The starting design was a 78-residue minibinder that laid two helices against the integrase catalytic subunit from Rhodopirellula baltica.

Target sequence: MDRHHPIRKAMRRSGRRNRKQKPGFIRKQAADRVSIHDRPKVASNRKRVGDWELDLVVCKKSTGYLVTAVDRKTGYTLVGRCKKKSSRLVMDTIRAMFSKVPKKYIKTMTFDNGTEFFYHPLLSTWFKVKVFFADPYCSGQRGTNENTNGLLRQYFPKGVDYGSISWQQVRKAAMLLNLRPRKRHGYQTPASLFQ

Starting design: SKEKMRAAEKFVKKFKKQYGKLARRFLRKQLRDLLKEAREEGSEAKAEEAIQLAKEAKVELKKWRDEMVAGIREEARQ

Here is the predicted structure of the unmutated complex.
Amino acid sequence: MDRHHPIRKAMRRSGRRNRKQKPGFIRKQAADRVSIHDRPKVASNRKRVGDWELDLVVCKKSTGYLVTAVDRKTGYTLVGRCKKKSSRLVMDTIRAMFSKVPKKYIKTMTFDNGTEFFYHPLLSTWFKVKVFFADPYCSGQRGTNENTNGLLRQYFPKGVDYGSISWQQVRKAAMLLNLRPRKRHGYQTPASLFQ
Amino acid sequence: SKEKMRAAEKFVKKFKKQYGKLARRFLRKQLRDLLKEAREEGSEAKAEEAIQLAKEAKVELKKWRDEMVAGIREEARQ
Repeated sequence: MDRHHPIRKAMRRSGRRNRKQKPGFIRKQAADRVSIHDRPKVASNRKRVGDWELDLVVCKKSTGYLVTAVDRKTGYTLVGRCKKKSSRLVMDTIRAMFSKVPKKYIKTMTFDNGTEFFYHPLLSTWFKVKVFFADPYCSGQRGTNENTNGLLRQYFPKGVDYGSISWQQVRKAAMLLNLRPRKRHGYQTPASLFQ
Repeated sequence: SKEKMRAAEKFVKKFKKQYGKLARRFLRKQLRDLLKEAREEGSEAKAEEAIQLAKEAKVELKKWRDEMVAGIREEARQ
């Protein structure tokens, strides 16, 4: 792998190298990743609808995953299910999750530095969305996603088998997350704030 | 304090009204979408599941409303 590749240069600007490696296939996805530090200030400041944080939530070991996308301004949440931690299936899941979201509300997507996001350029092709990647220890992800993941676990406790989760149960859980009053929004709901 | 409690009760009344209207509208839309999907697949079982899940969601939304109201009142008492 070329150590002077532009992505390694951008990661050095952020002050960290990604230390997670696999033999023989090191850091290819890192080479294509734009740092969260280059994300527009309006997205970082939570000033508009359409700046999403995405995360992968483990169901039961080796059975499957839930994908979450949370709008940074409103807390509006989309949830999808994904059988495998493969980049293509994760991208297809994200595509389905956003299929009914108006294009004007799909502006940026921010991920952690997981290998499951290797095919992220497909998202830019499908949605004209700008994709960013958090440093491994991004505090913003911890605050928003931690609360959402905690609420999601009320419906899908850790260790739940993927095969026992119906698509309709996922839709119900997302609906309930979006109708939950949030103290930080004066007890308004994500649904009311997400026009 | 009496002042805090009076403000909290005014907020609770507004919250209950606004939350109830929003929750009903959003739940109806989600149920309609789920039923449409079940019909496109030709599955009466999925249609029945959607109705049951909507009933369960309605119960949970009422419980959350009551929990939020209790929390607002408890905070005002401190």

On the binder's first helix, F11, F15, Y19, L22 and F26 covered a patch that included target L179, P181, Y187 and T189, and Y19 hydrogen-bonded to the backbone of L179. The second helix ran from target Q168 past K172 and L176 to the loop bearing P181 and Y187. Salt bridges joined binder E37 to target K100 and R171, binder E56 to target K172, and binder E75 to target K183. All structures and effects described here were computed by structure prediction, and binding was never measured.

Substitution of E to W at binder position 75 was disfavored by the calculation relative to the start. The glutamate had paired with target K183, and the mutant could not be placed reliably on the target. Exchanging that charge for a bulky ring probably removed an anchor near the end of the second helix.

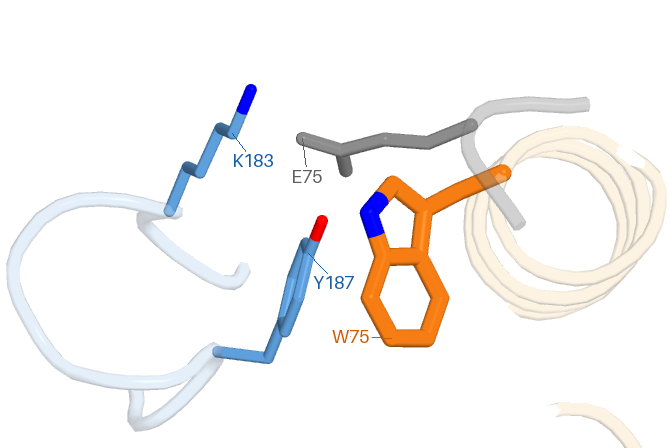
E to W at position 75 beside target K183 and Y187, with the old side chain gray, the new one orange and target residues blue. Here and below, any dashes link polar atoms that lie close in one sampled model; only those that persist from model to model count as bonds in the text.

A double mutant, Q to W at position 30 and A to W at position 57, lowered computed binding. Binder Q30 had rested on target M175, while A57 had grazed target K172 and L176. No dependable arrangement emerged with the tryptophans, suggesting crowding against the target helix, although neither substitution could be blamed individually.

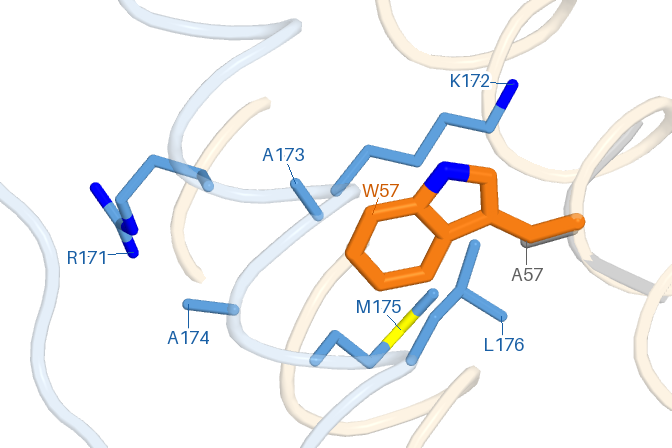
A to W at position 57, overlaid on the earlier design's pose, with target R171 through L176.

Combining L to V at position 27 with A to L at position 50 left computed binding about the same. Two marginal contacts became fuller, V27 with target M175 and L50 with target Q168, and binder A57 settled against target L176. The extra packing brought no clear predicted benefit, and the start remained the running best.

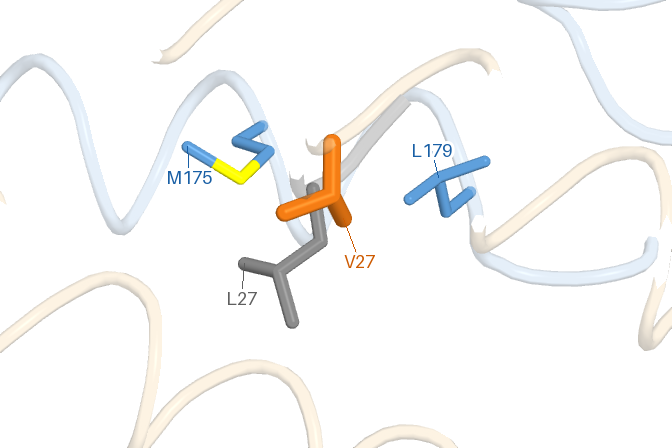
L to V at position 27, with target M175 and L179.

With E to K at position 56, computed binding went down. A salt bridge to target K172 was no longer possible, and the binder's placement became uncertain. Repulsion between the two lysines was a likely contributor.

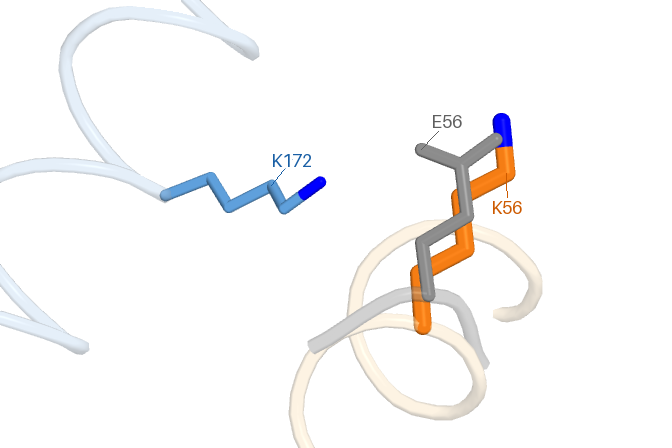
E to K at position 56, with target K172.

The substitution E to D at position 37 made little difference to the calculation and was not kept. The shorter acid retained the salt bridge to target K100 but lost the one to R171, so reaching both partners appeared unnecessary.

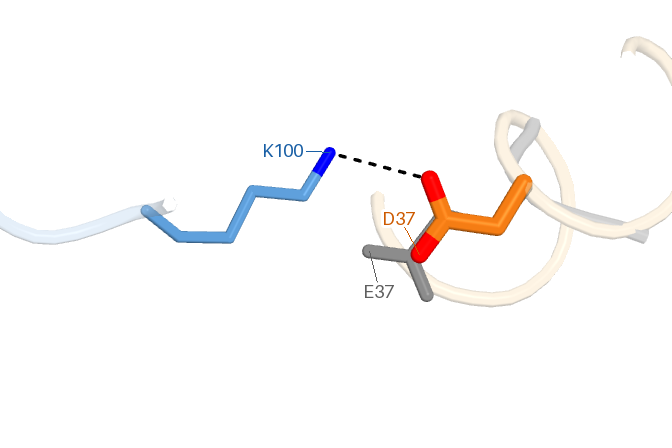
E to D at position 37 near target K100, with the old binder overlaid on the new pose.

The mutant carrying L to Y at position 53 and E to D at position 75 was favored by the calculation and became the running best. Y53 kept the leucine's contacts with target Q168 and K172 and also reached Q169, while D75 preserved the salt bridge to target K183. Elsewhere, binder Q30 gained packing against target R171 and a hydrogen bond to its backbone, and binder E60 met target Y155. Binder L22 drew away from target S192, as did F26 from target Y76 and N178. Because the substitutions came together, the gain could not be assigned to either.

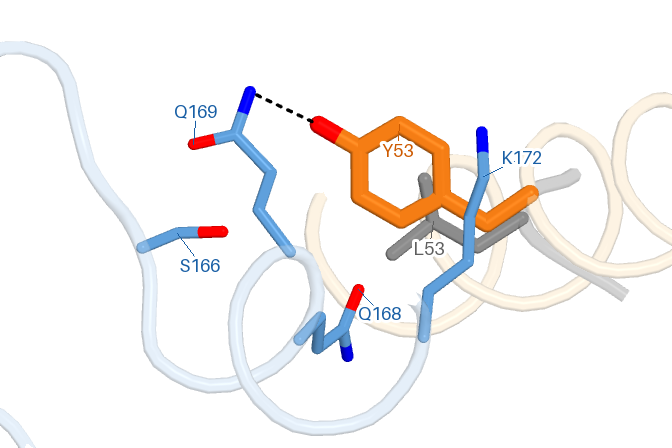
L to Y at position 53, with target S166, Q168, Q169 and K172.

On this new background, E to D at position 56 reduced computed binding. The salt bridge to target K172 dwindled to a glancing contact. Aspartate has the charge of glutamate but is one methylene shorter, so this position seemed to need reach as well as a negative charge.

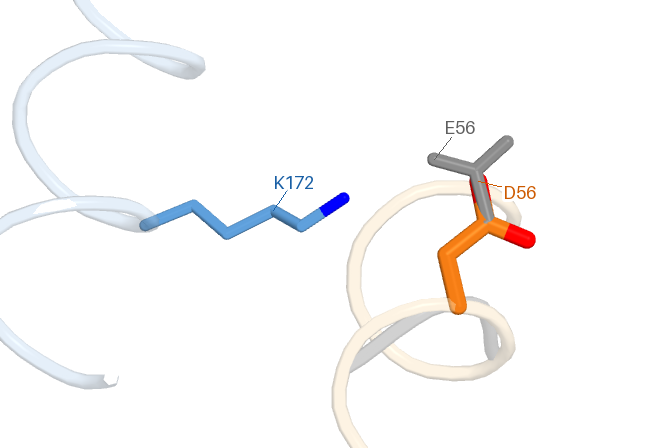
E to D at position 56, with target K172.

Y to F at position 19, together with Y to T at position 53, was strongly disfavored by the calculation. No reliable complex was obtained. Binder Y19 had hydrogen-bonded to the backbone of target L179 while lying against P181 and T189, and phenylalanine lacks the hydroxyl for that bond. Threonine offers less surface to target Q168, Q169 and K172 and is poorly suited to helices. Either change, or both, could have caused the drop.

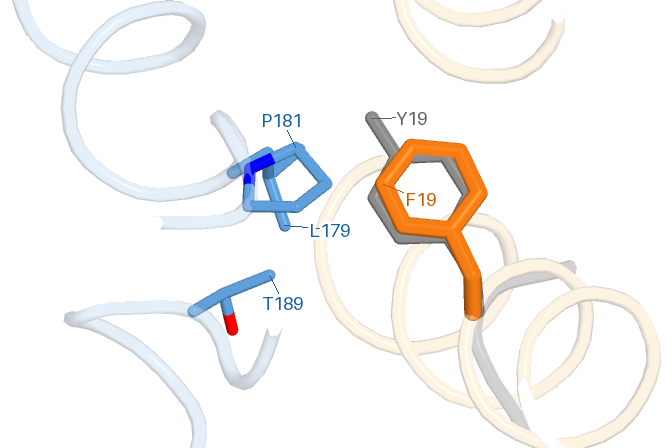
Y to F at position 19, with target L179, P181 and T189.

After A to I at position 50, computed binding fell. In the running best, the backbone of A50 hydrogen-bonded to target Q168, whereas I50 made no lasting target contact. Binder Q30 lost its hold on target R171, and E60 its hydrogen bond to target Y155, although binder L22 regained target S192 and D75 formed a hydrogen bond to target Y187. Since leucine had been tolerated here in a double mutant, the difficulty may have been isoleucine's branching next to the backbone more than its size.

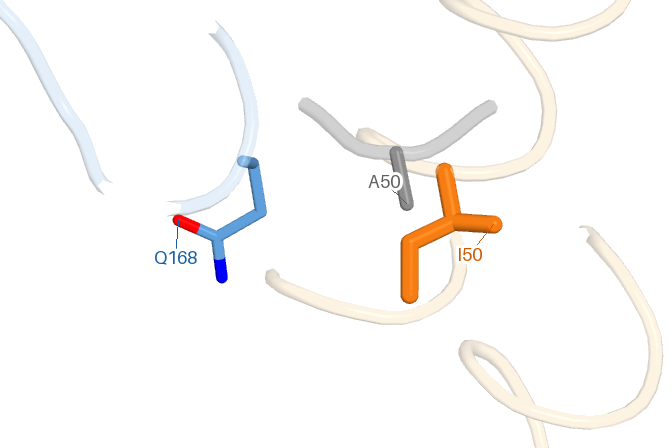
A to I at position 50, with target Q168.

Changing A to Y at position 57 sent computed binding sharply down. The alanine had just brushed target K172, M175 and L176, and the mutant found no well-defined position. As with the earlier tryptophan, the likely reading was that an aromatic ring did not fit between the binder and target helices.

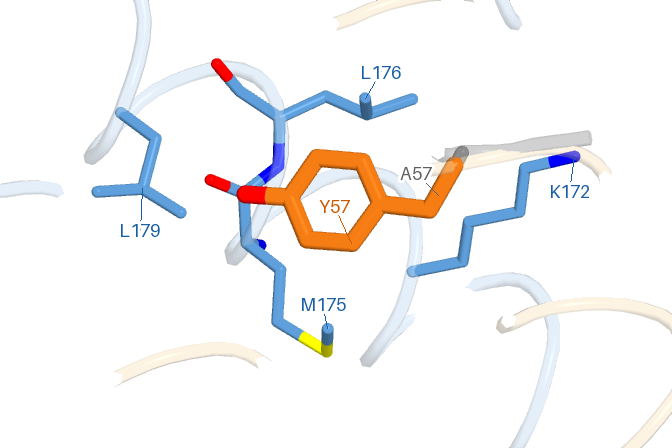
A to Y at position 57, with target K172, M175, L176 and L179.

With W to F at position 64, computed binding went up, and the substitution was carried into the running best. F64 still lay against target L176, R180 and P181 but gave up the tryptophan's contact with L179. Binder D75 gained a hydrogen bond to target Y187, while binder E60 lost its interactions with target Y155. The smaller ring may have let the second helix sit more comfortably against the target loop.

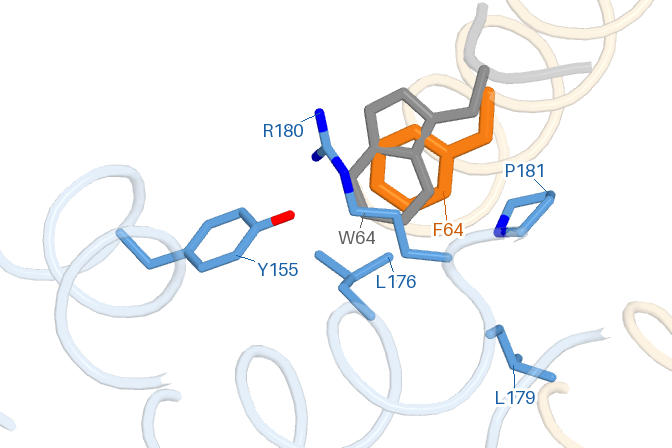
W to F at position 64, with target Y155, L176, L179, R180 and P181.

The mutant with E to W at position 67 was heavily disfavored by the calculation. The glutamate had only skimmed target R180, yet the mutant could not be docked with any certainty. So light a contact did not explain the size of the effect, though added bulk or lost attraction to the arginine may have contributed.

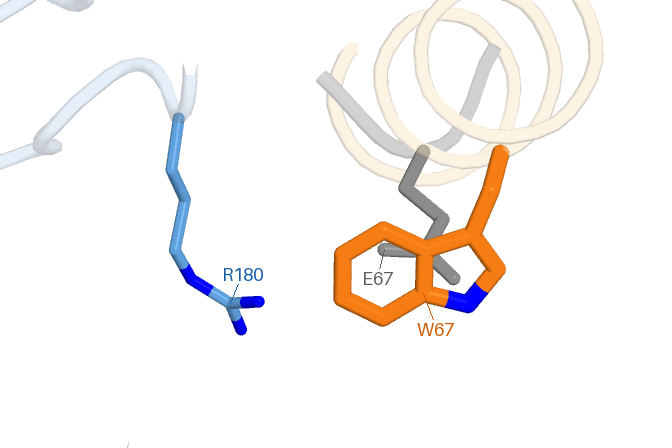
E to W at position 67, with target R180.

Substitution of M to L at position 68 produced a large fall in computed binding. The methionine had lain against target P181 and Y187, and with leucine the model gave no trustworthy complex. The two residues are similar in size and both hydrophobic, which pointed to shape: a flexible, unbranched chain may have adapted to a space that branched leucine could not.

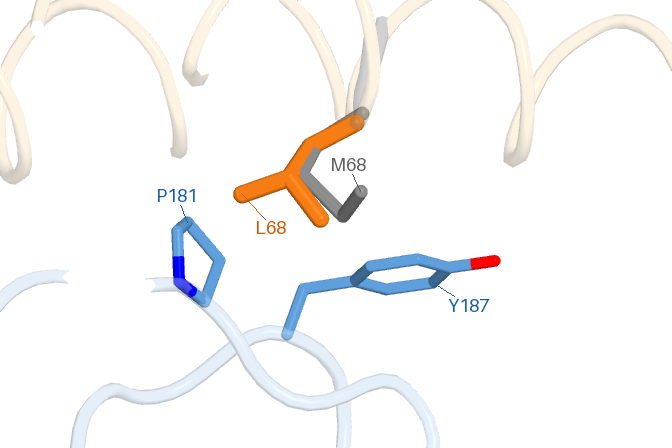
M to L at position 68, overlaid on the earlier design's pose, with target P181 and Y187.

For I to M at position 72, computed binding was essentially unchanged, and isoleucine stayed. Both side chains leaned on target Y187, although the mutant lost the hydrogen bond between that tyrosine and binder D75. Either hydrophobic shape appeared adequate here.

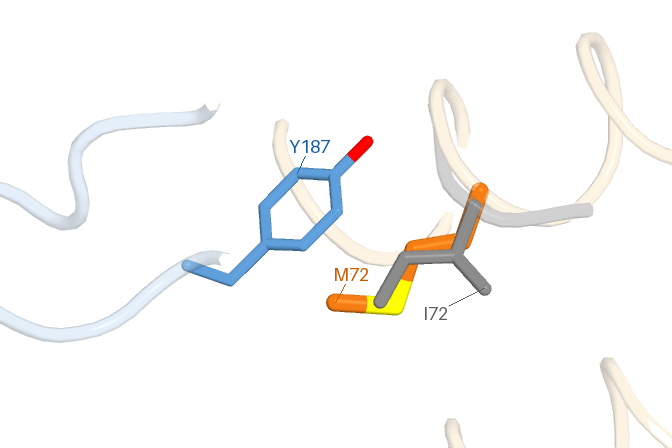
I to M at position 72, with target Y187.

Substitution of M to A at position 68 was strongly favored by the calculation, and this mutant became the running best. A68 kept contact with target P181 but not Y187, which also parted from binder F11. Instead, the backbone of binder G71 hydrogen-bonded to Y187, and binder F26 gained contact with target M175. A tight site would account for all three residues: leucine fitted poorly, methionine could bend to fit, and alanine left room for the target loop to approach the binder backbone.

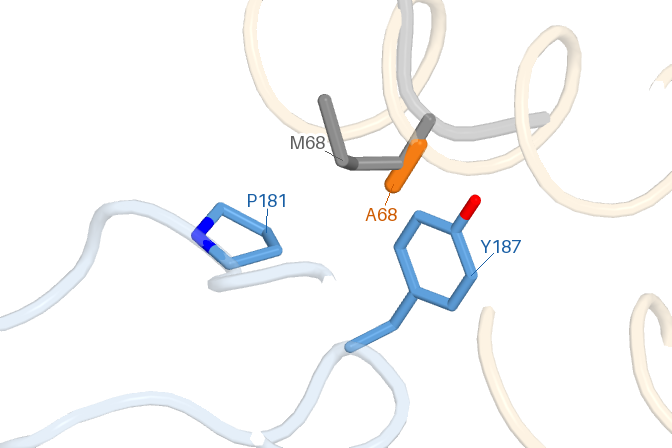
M to A at position 68, with target P181 and Y187.

The reversion Y to L at position 53 left computed binding about level, and tyrosine was retained. Leucine now reached the same target residues, Q168, Q169 and K172, so the ring appeared dispensable on this background. That hinted at a role for D75 in the earlier paired gain, but intervening substitutions prevented a firm conclusion.

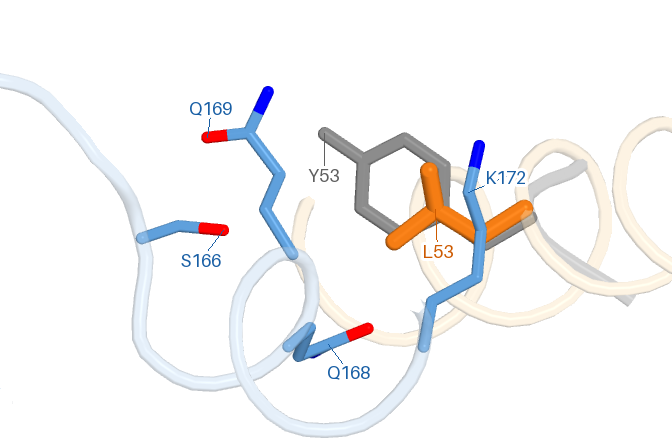
Y to L at position 53, with target S166, Q168, Q169 and K172.

K to H at position 46 was neither favored nor disfavored by the calculation and was not adopted. Both residues hydrogen-bonded to target Q168 through their backbone, which probably explained why the side chain mattered little.

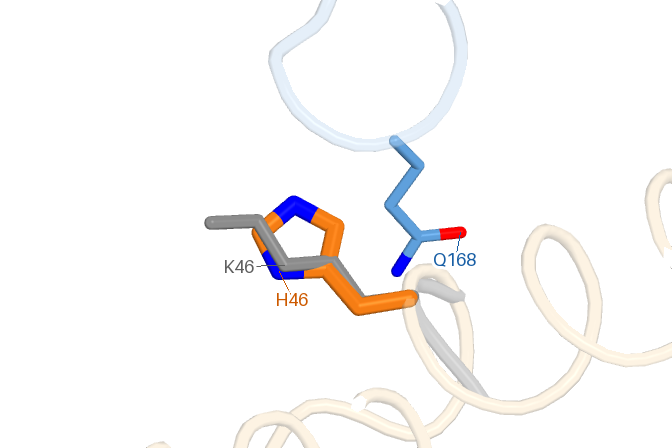
K to H at position 46, with target Q168.

With A to G at position 23, computed binding held roughly steady, and the running best stood. Alanine had made only faint contact with target L179, and glycine made no persistent contact, suggesting that the methyl group contributed little to the interface.

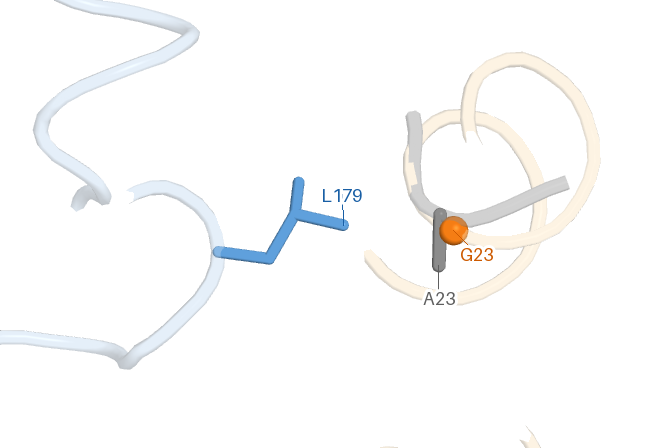
A to G at position 23, with target L179.

The best design overall carried L to Y at position 53, W to F at position 64, M to A at position 68 and E to D at position 75. Its computed binding was far above that of the start, and its interface was predicted with confidence.

Final design: SKEKMRAAEKFVKKFKKQYGKLARRFLRKQLRDLLKEAREEGSEAKAEEAIQYAKEAKVELKKFRDEAVAGIREDARQ

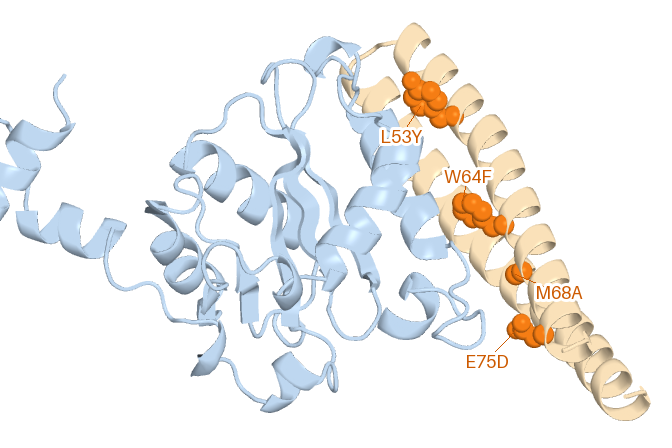
The final complex, with the target pale blue, the binder pale orange and side chains that differ from the start as orange spheres.

Taken together, the predictions favored a binder with a hydrophobic face spanning target M175, L176, L179, P181 and Y187. Binder F15, Y19, L22, F26 and L27 supplied this face on the first helix, and L61, F64, A68 and I72 on the second, though several of these were never varied. Where the second helix passed close to the target, smaller side chains were preferred: alanine at 57, phenylalanine over tryptophan at 64 and, most strikingly, alanine at 68. Position 53 accepted tyrosine or leucine, and position 72 isoleucine or methionine.

Around that face, the predictions favored acids opposite the target's basic residues: glutamate at 56 to reach target K172, an acid at 75 for target K183, and either acid at 37. The best design also kept hydrogen bonds from binder Y19 and Q30 to the target backbone, neither tested in isolation, and from its own backbone to target Q168 and Y187. The changes to avoid, by the calculation, were large aromatics at binder positions 57, 67 and 75, leucine at 68, isoleucine at 50, a shortened or positive side chain at 56, and the pairing of phenylalanine at 19 with threonine at 53.